The target was a DUF952 domain-containing protein from Parvularcula marina, possibly a single domain of it, and the binder was a 116-residue nanobody.

Target sequence: MSPFREGYLYRLCCPAQWDGLRKCEHVPYSPDDAHDGFFHMSTPVQVLETAAKHYAMHPKLVAIGCPDSAPGELLKWEPSRGGALFPHVYGDVLTEWFDHLVPLIKQADGYVPVPGAEENI

Starting design: QVQLQESGGGLVQAGGSLRLSCVASGRTLSDDVVVWFRQAPGKERKFVAAIFDSLTFYAESVKGRFTISRDNAKNTVHLQMNSLKPEDTAVYYCHSYDDEKGADYWGKGTQVTVSS

Folding the sequences together gives this model.
Amino acid sequence: MSPFREGYLYRLCCPAQWDGLRKCEHVPYSPDDAHDGFFHMSTPVQVLETAAKHYAMHPKLVAIGCPDSAPGELLKWEPSRGGALFPHVYGDVLTEWFDHLVPLIKQADGYVPVPGAEENI
Amino acid sequence: QVQLQESGGGLVQAGGSLRLSCVASGRTLSDDVVVWFRQAPGKERKFVAAIFDSLTFYAESVKGRFTISRDNAKNTVHLQMNSLKPEDTAVYYCHSYDDEKGADYWGKGTQVTVSS
């Protein structure tokens, strides 16, 4: 069973990054977010591919999740790699939106969830 | 050769406490993802707790009763088990993920028996 939830959006970060930002009001934009002008997120079916393609140098990742309703009108669905629609948030991203935590470990050909280790926060 | 060794199991009365330890040789655990699993007789291994850098994760059945922690000076991960119940009776296994090599290691397990 995938630990990722239908109707949720996920953001990847390293464990230390989440440990620090969970005490902050806002989730900071990455350099790529700042360059593109929106905060990148992934759907449940997109998140592992995103980890493998864009986060491959990280031995450990955490996917932090929020309901897709949390960004409200800030959420836009826009084409990206391969023409598929990806969730983009135009505006401030509040840490309080995120209520789900999924730890991921790197294996030879991508990332997998640590079995059973998801957390409601 | 990497080896994991669990210790600290035993027989305890319900309501009691035990502290399990997982010690590694041949590898430093400080950067590993370390997971405790347990296996009751005739059942599949089940997740208990994980330590993931500074983050910790717990199965719902043990939240508030069990605490996972890391002692890097001793290359050891602990599982503090409080308010033990007969349902906690199982062999407890330590499992370590080597994220750089994509390999994983299992200990041989330690028996925990909780009597009513």
């Amino acid at each position: 069973m995938s630990p990722f939830r239908e109707g949720y959006l996920y953001r990847l970060c390293c464990p230390a990054q989440w440990d620090g930002l969970r005490k902050c009001e806002h989730v900071p934009y990455s350099p790529d977010d700042a360059h593109d002008g929106f905060f990148h997120m992934s759907t449940p079916v997109q998140v592992l591919e995103t980890a493998a393609k864009h986060y491959a140098m990280h031995p450990k990742l955490v996917a932090i999740g929020c309901p897709d309703s949390a960004p409200g009108e800030l959420l836009k669905w826009e084409p990206s790699r391969g023409g598929a629609l990806f969730p983009h948030v135009y505006g401030d991203v509040l840490t309080e939106w995120f209520d789900h935590l999924v730890p991921l470990i790197k294996q030879a050909d991508g990332y997998v969830p640590v079995p059973g280790a998801e957390e409601n926060i | 050769q990497v080896q994991l060794q669990e210790s600290g199991g035993g027989l305890v009365q319900a309501g009691g406490s035990l502290r399990l330890s997982c010690v590694a040789s041949g590898r430093t655990l400080s950067d590993d993802v370390v997971v405790w699993f347990r296996q009751a007789p005739g059942k599949e291994r089940k997740f208990v707790a994980a330590i993931f850098d500074s983050l910790t994760f717990y199965a719902e059945s043990v939240k508030g009763r069990f605490t996972i922690s890391r002692d890097n000076a001793k290359n050891t991960v602990h599982l503090q088990m409080n308010s033990l119940k007969p349902e906690d009776t199982a062999v407890y296994y330590c499992h370590s993920y080597d994220d750089e090599k994509g390999a994983d290691y299992w200990g041989k397990g330690t028996q925990v028996t909780v009597s009513s």

Numbering runs sequentially along each chain, without an antibody scheme. All structures and binding changes here were predicted by computation, not observed.

The starting design sat with CDR2 across the target's helical Pro15, Trp18 and Asp19 and neighbouring strands. Target Lys60 was held by the binder's Asp53, Asp99 and Asp31 backbone, while target Ile105 lay against CDR1 and CDR3. Framework Phe47 and Lys63 reached the target's C-terminal loop. Each mutant was built from the baseline, the best design so far, beginning with this one.

## Mutant 1

The substitution p.Asp53Pro replaced a CDR2 residue that lay against target Pro15 and formed a salt bridge with Lys60. With it, the binder was predicted to bind far worse. No reliable pose emerged. Proline removes the charge and constrains the backbone, and either could have unsettled the loop.

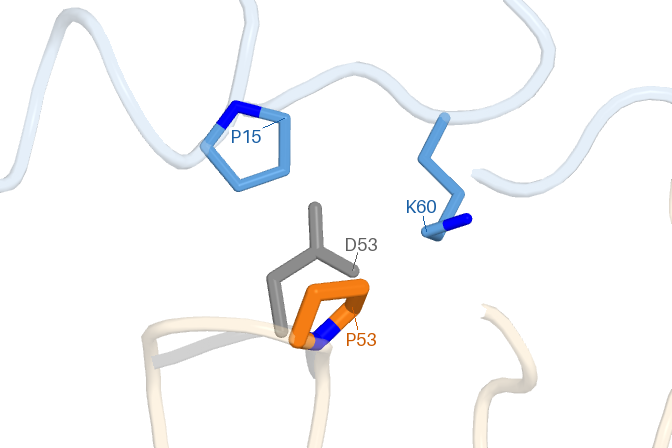
p.Asp53Pro overlaid on the baseline pose, with the old side chain gray, the new one orange, and target Pro15 and Lys60 blue. These views use one predicted model apiece and draw its polar contacts as dashes; a bond that most other predictions lack is treated as absent in the text.

## Mutant 2

In p.Phe57Trp + p.Tyr97Leu + p.Gly102Trp, CDR2's Phe57 had rested on target Leu101, Pro103, Ala117 and Glu119. In CDR3, Tyr97 had touched target Ile105, and Gly102 nothing consistently. The modelled mutant associated far less readily than the baseline. Its placement was uncertain, and no single substitution could be blamed.

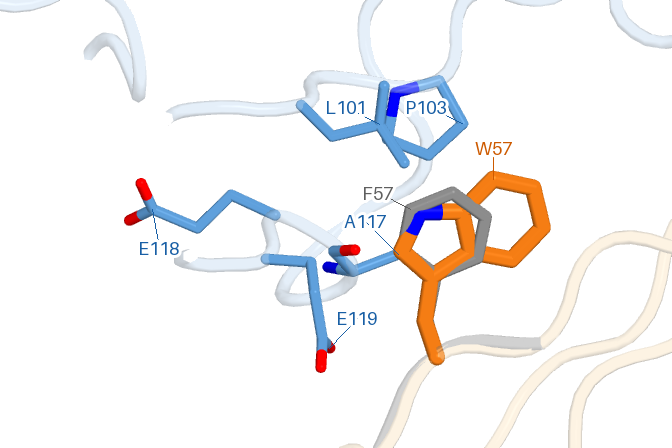
p.Phe57Trp overlaid on the baseline pose, near target Leu101, Pro103 and Glu119.

## Mutant 3

The set p.Asp31Glu + p.Ser54Gly + p.Tyr97His changed residues that had, respectively, hydrogen-bonded through the backbone to target Lys60, hydrogen-bonded to Asp19 and packed against Ile105. Given these, the binder was expected to bind far worse. Glu31 kept its bond, and His97 kept its packing while adding a hydrogen bond to the target's Lys106 backbone. Gly54, lacking a hydroxyl, only grazed target Asp19, one possible cost among the three changes.

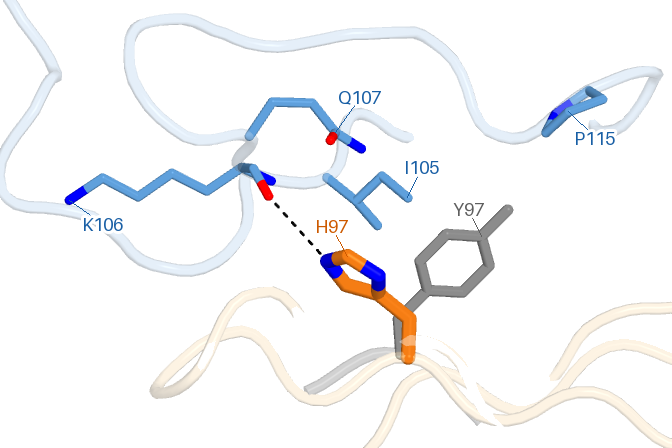
p.Tyr97His beside target Ile105 and Lys106.

## Mutant 4

Before p.Val33Glu + p.Leu55Phe + p.Tyr97Val, CDR1's Val33 had touched target Lys60 and Ile105, CDR2's Leu55 target Pro15 and Trp18, and Tyr97 target Ile105. Of the two designs, the baseline was by far the better predicted binder. The mutant had no dependable pose. Charge beside target Ile105, crowding at the helix or the missing ring could each have contributed.

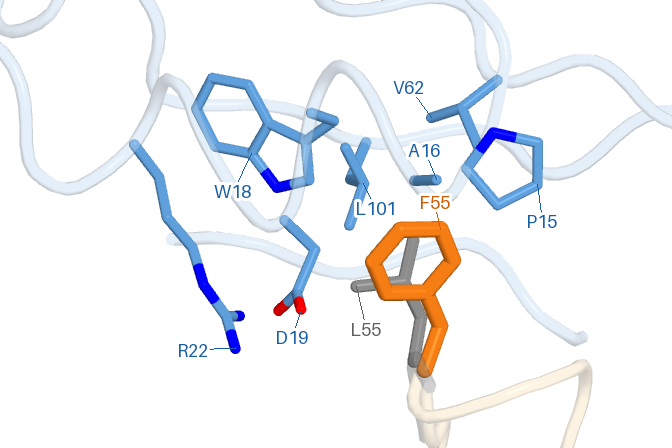
p.Leu55Phe overlaid on the baseline pose, near target Pro15, Trp18 and Asp19.

## Mutant 5

The substitution p.Leu29Ile altered a CDR1 residue with no steady target contact. Once it was made, predicted binding stayed about the same, and the baseline stood. Ile29 also stayed off the target, so swapping similar hydrophobic side chains probably mattered little.

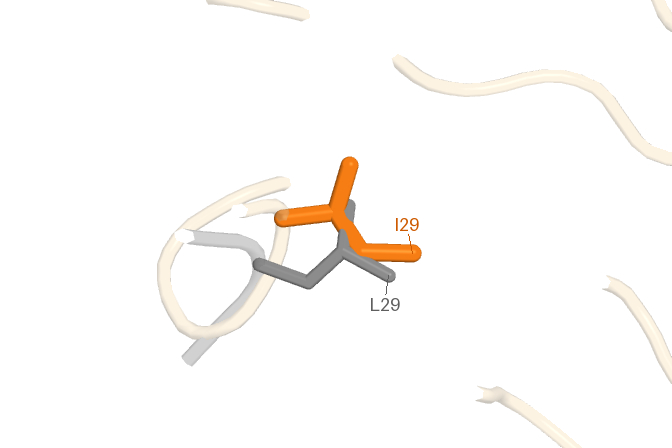
p.Leu29Ile, with no target residue close enough to draw.

## Mutant 6

In p.Phe57Lys, a flexible cation replaced the ring covering target Leu101, Pro103, Ala117 and Glu119. This mutant's computed association was far weaker than the baseline's. No trustworthy pose was found. Despite the nearby target Glu119, the patch apparently preferred a nonpolar partner.

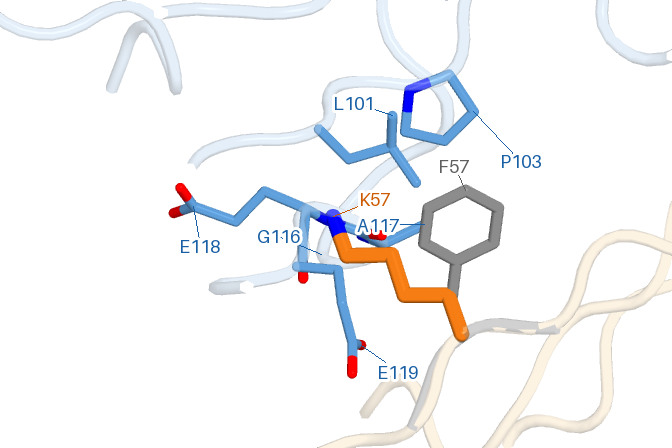
p.Phe57Lys overlaid on the baseline pose, near target Leu101, Pro103 and Glu119.

## Mutant 7

With p.Phe57Gln, a neutral amide replaced the same ring over target Leu101 and Pro103. The binder was judged likely to bind far worse. Its pose was again unresolved, suggesting that polarity suited this patch poorly even without a charge.

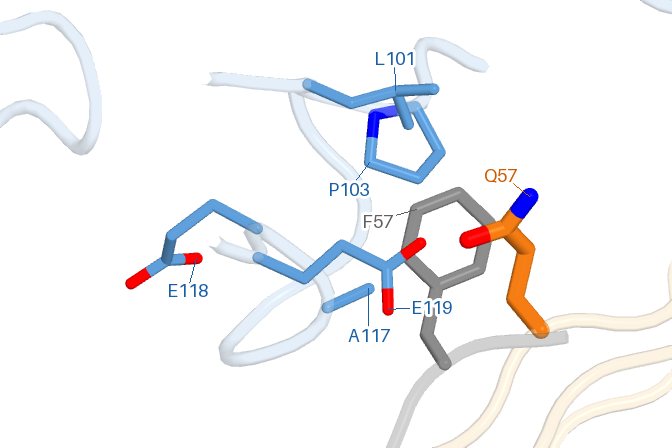
p.Phe57Gln near target Leu101, Pro103 and Glu119.

## Mutant 8

The pair p.Phe57Trp + p.Asp99Ser changed that ring and a CDR3 aspartate that had touched target Pro59 and salt-bridged Lys60. Between mutant and baseline, the prediction strongly favored the baseline. The mutant could not be placed reliably. The bulkier ring, the missing charge or both may have been responsible.

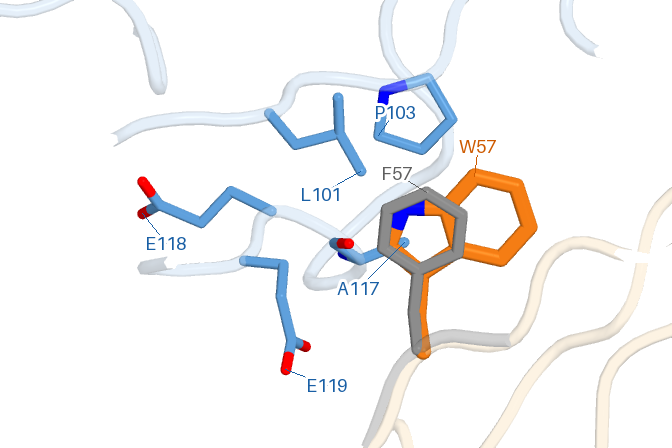
p.Phe57Trp overlaid on the baseline pose, near target Pro103, Ala117 and Glu119.

## Mutant 9

The substitution p.Tyr97Thr shortened the CDR3 side chain lying against target Ile105. With it, the binder was predicted to bind worse. Thr97 still reached that isoleucine, but presumably covered it less fully than an aromatic ring.

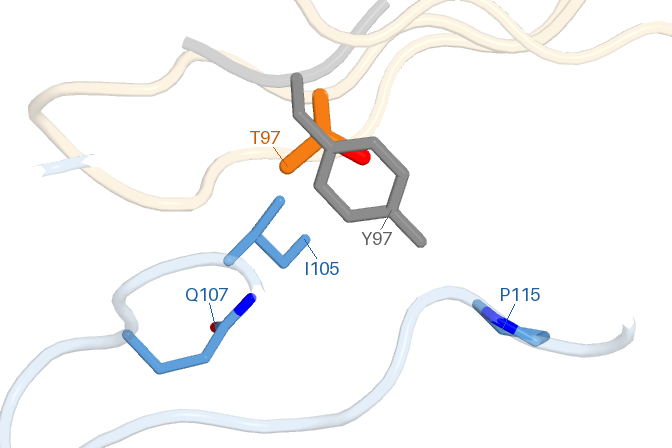
p.Tyr97Thr beside target Ile105, Gln107 and Pro115.

## Mutant 10

In p.Phe57Tyr, a hydroxyl was added to the ring resting on target Leu101, Pro103, Ala117 and Glu119. The modelled mutant associated far less readily. No convincing pose remained, so the site may have lacked room or a bonding partner for the hydroxyl.

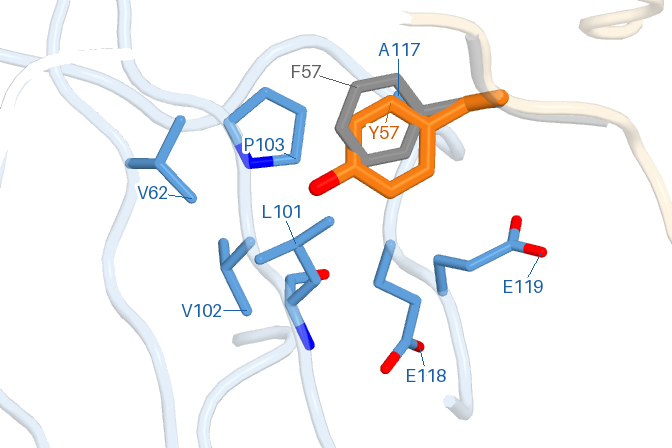
p.Phe57Tyr overlaid on the baseline pose, near target Val62, Leu101 and Pro103.

## Mutant 11

The pair p.Asp31Tyr + p.Asp53Met replaced two partners of target Lys60, one bonded through its backbone and the other through a salt bridge. Given both, the binder was expected to bind far worse. Its position was uncertain. Losing acidic groups near the lysine was a plausible cause, though neither substitution was tested alone.

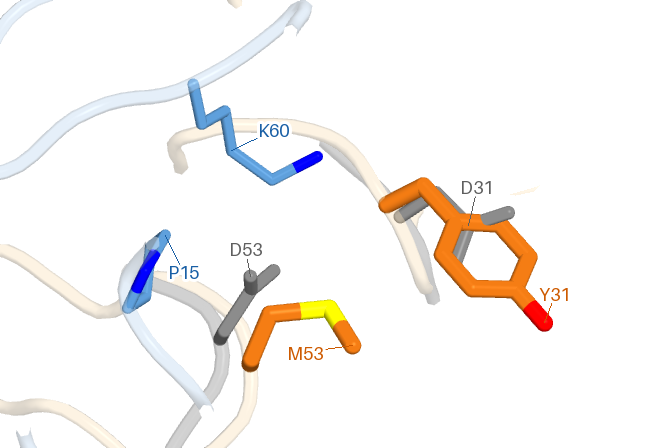
p.Asp31Tyr + p.Asp53Met overlaid on the baseline pose, near target Pro15 and Lys60.

## Mutant 12

Before p.Leu55Gly + p.Phe57Tyr, the leucine had covered target Pro15 and Trp18, and the phenylalanine the patch around target Leu101. Of the two designs, the baseline was much the better predicted binder. The mutant lacked a reliable pose, as had p.Phe57Tyr alone, so the glycine's effect remained unknown.

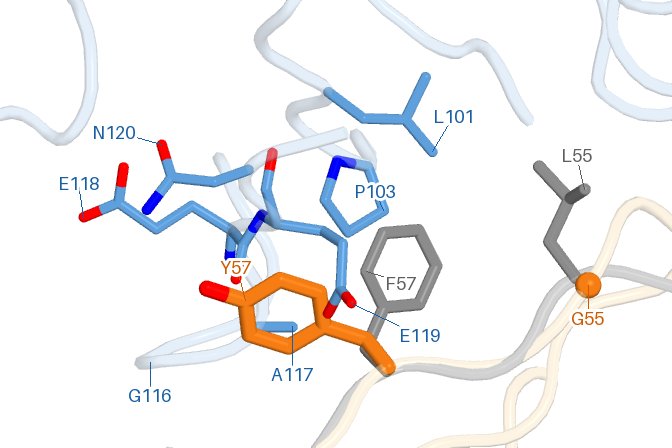
p.Leu55Gly + p.Phe57Tyr overlaid on the baseline pose, near target Leu101, Pro103 and Glu119.

## Mutant 13

The substitution p.Phe57Leu put a smaller aliphatic group where the ring had met target Leu101, Pro103, Ala117 and Glu119. Once it was made, predicted binding was worse. Leu57 kept all those contacts except Ala117. The binder's Lys63 gained a hydrogen bond to the target's Asn120 backbone, while Ser54 lost its bond to target Asp19. Leucine's nonpolar character probably preserved the pose, with a looser fit.

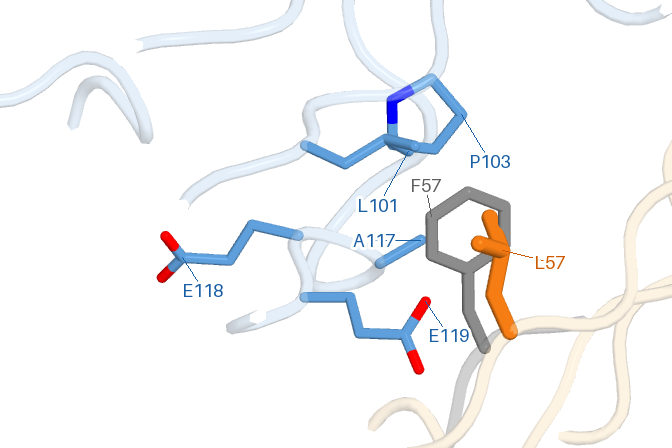
p.Phe57Leu beside target Leu101, Pro103 and Glu119.

## Mutant 14

In p.Tyr97Gly, the side chain against target Ile105 was removed entirely. The computed association was far weaker than the baseline's. No dependable pose was found. The steeper decline than with threonine suggested that bulk mattered here, although glycine may also have loosened CDR3.

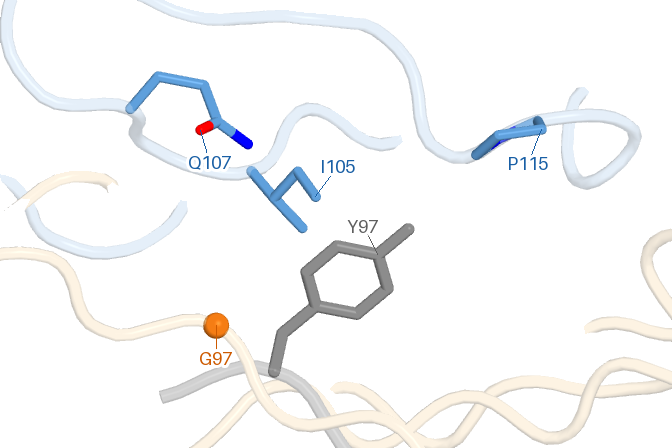
p.Tyr97Gly near target Ile105, Gln107 and Pro115.

## Mutant 15

The substitution p.Phe52Met changed a central CDR2 residue touching target Pro15, Lys60, Leu61, Val62, Pro103, Leu104 and Val114. Given it, the binder was expected to bind better, and this mutant became the baseline. Met52 retained only target Pro15, Lys60 and Pro103. The binder's Phe57 lost target Ala117 and Glu119, while Lys63 gained a hydrogen bond to the target's Asn120 backbone. The contacts did not readily explain the gain; flexible methionine perhaps fitted with less strain.

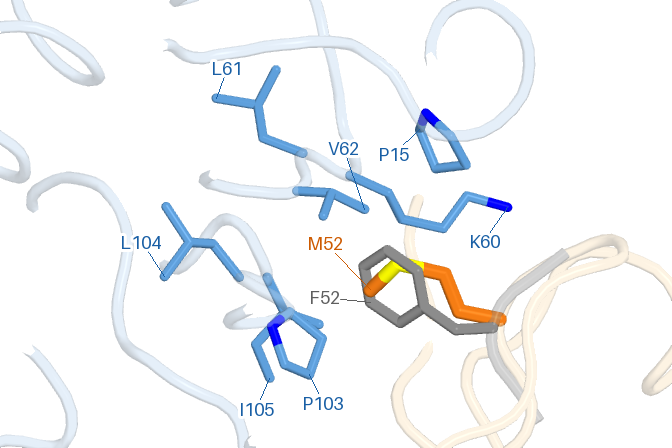
p.Phe52Met among target Pro15, Lys60, Val62 and Pro103.

## Mutant 16

The pair p.Leu29Ile + p.Gly102Leu changed CDR1 and CDR3 residues that had made no steady target contact. Of the two designs, the mutant was the better predicted binder, and both substitutions were carried forward. Leu102 now lay against target Lys106, Gln107 and Ala108, while Ile29 stayed clear. Since p.Leu29Ile alone had been neutral earlier, the added packing probably supplied the gain.

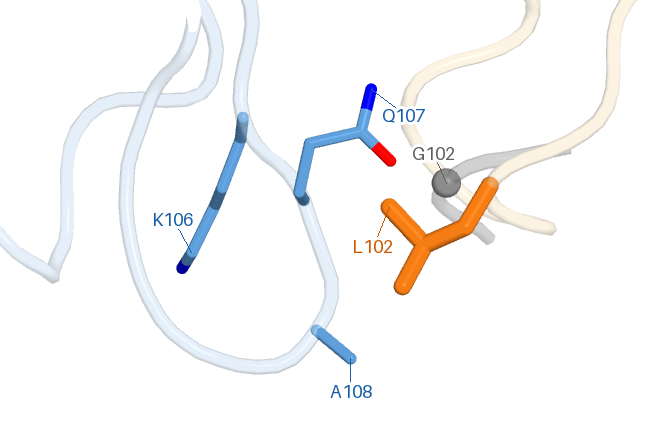
p.Gly102Leu beside target Lys106, Gln107 and Ala108.

## Mutant 17

Before p.Val33Thr + p.Val34Met + p.Asp104Gln, Val33 had touched target Lys60 and Ile105, while CDR1's Val34 and CDR3's Asp104 had no steady contact. With all three made, the binder was predicted to bind better, and they were kept. Thr33 touched only target Ile105, Met34 remained off the target, and Gln104 just brushed target Gln107. These contacts neither explained the gain nor singled out a substitution.

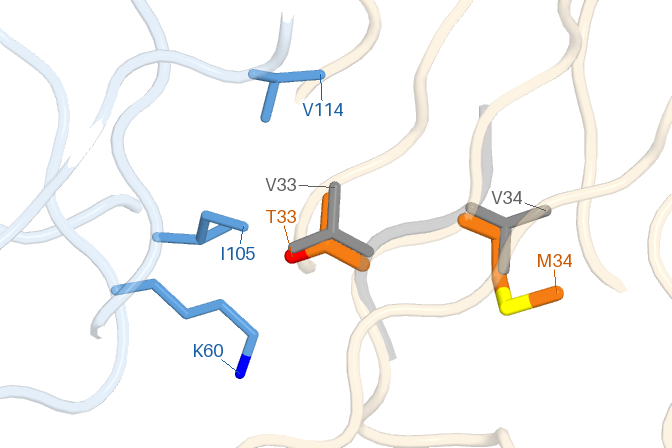
p.Val33Thr + p.Val34Met near target Lys60, Ile105 and Val114.

## The final design

The best design carried p.Leu29Ile + p.Val33Thr + p.Val34Met + p.Phe52Met + p.Gly102Leu + p.Asp104Gln. It was predicted to bind far better than the start, with a confidently modelled interface.

Final sequence: QVQLQESGGGLVQAGGSLRLSCVASGRTISDDTMVWFRQAPGKERKFVAAIMDSLTFYAESVKGRFTISRDNAKNTVHLQMNSLKPEDTAVYYCHSYDDEKLAQYWGKGTQVTVSS

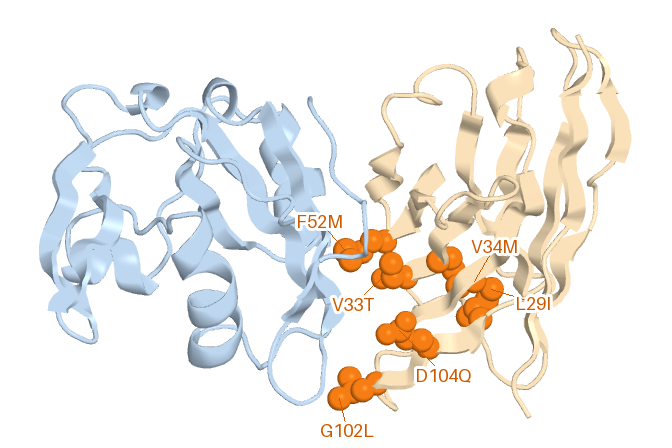
The final complex, with the target pale blue, the binder pale orange and side chains differing from the start as orange spheres.

## What the target wanted

The predictions favored nonpolar side chains of the right size: phenylalanine at binder position 57 over target Leu101 and Pro103, methionine at 52 between target Pro15 and Pro103, tyrosine at 97 against target Ile105, and probably leucine at 102 against target Lys106 and Ala108.

They also favored keeping the binder's Asp53 and Asp99 paired with target Lys60, and Ser54 and Leu55 against the target's helix, although most of that evidence came from combined substitutions. Framework Lys63 held target Glu119 and Asn120 but was never varied.

The changes to avoid, by these predictions, were proline at binder position 53, small side chains at 97, and replacements at 57, where polar groups, even tyrosine's hydroxyl, cost far more than leucine did.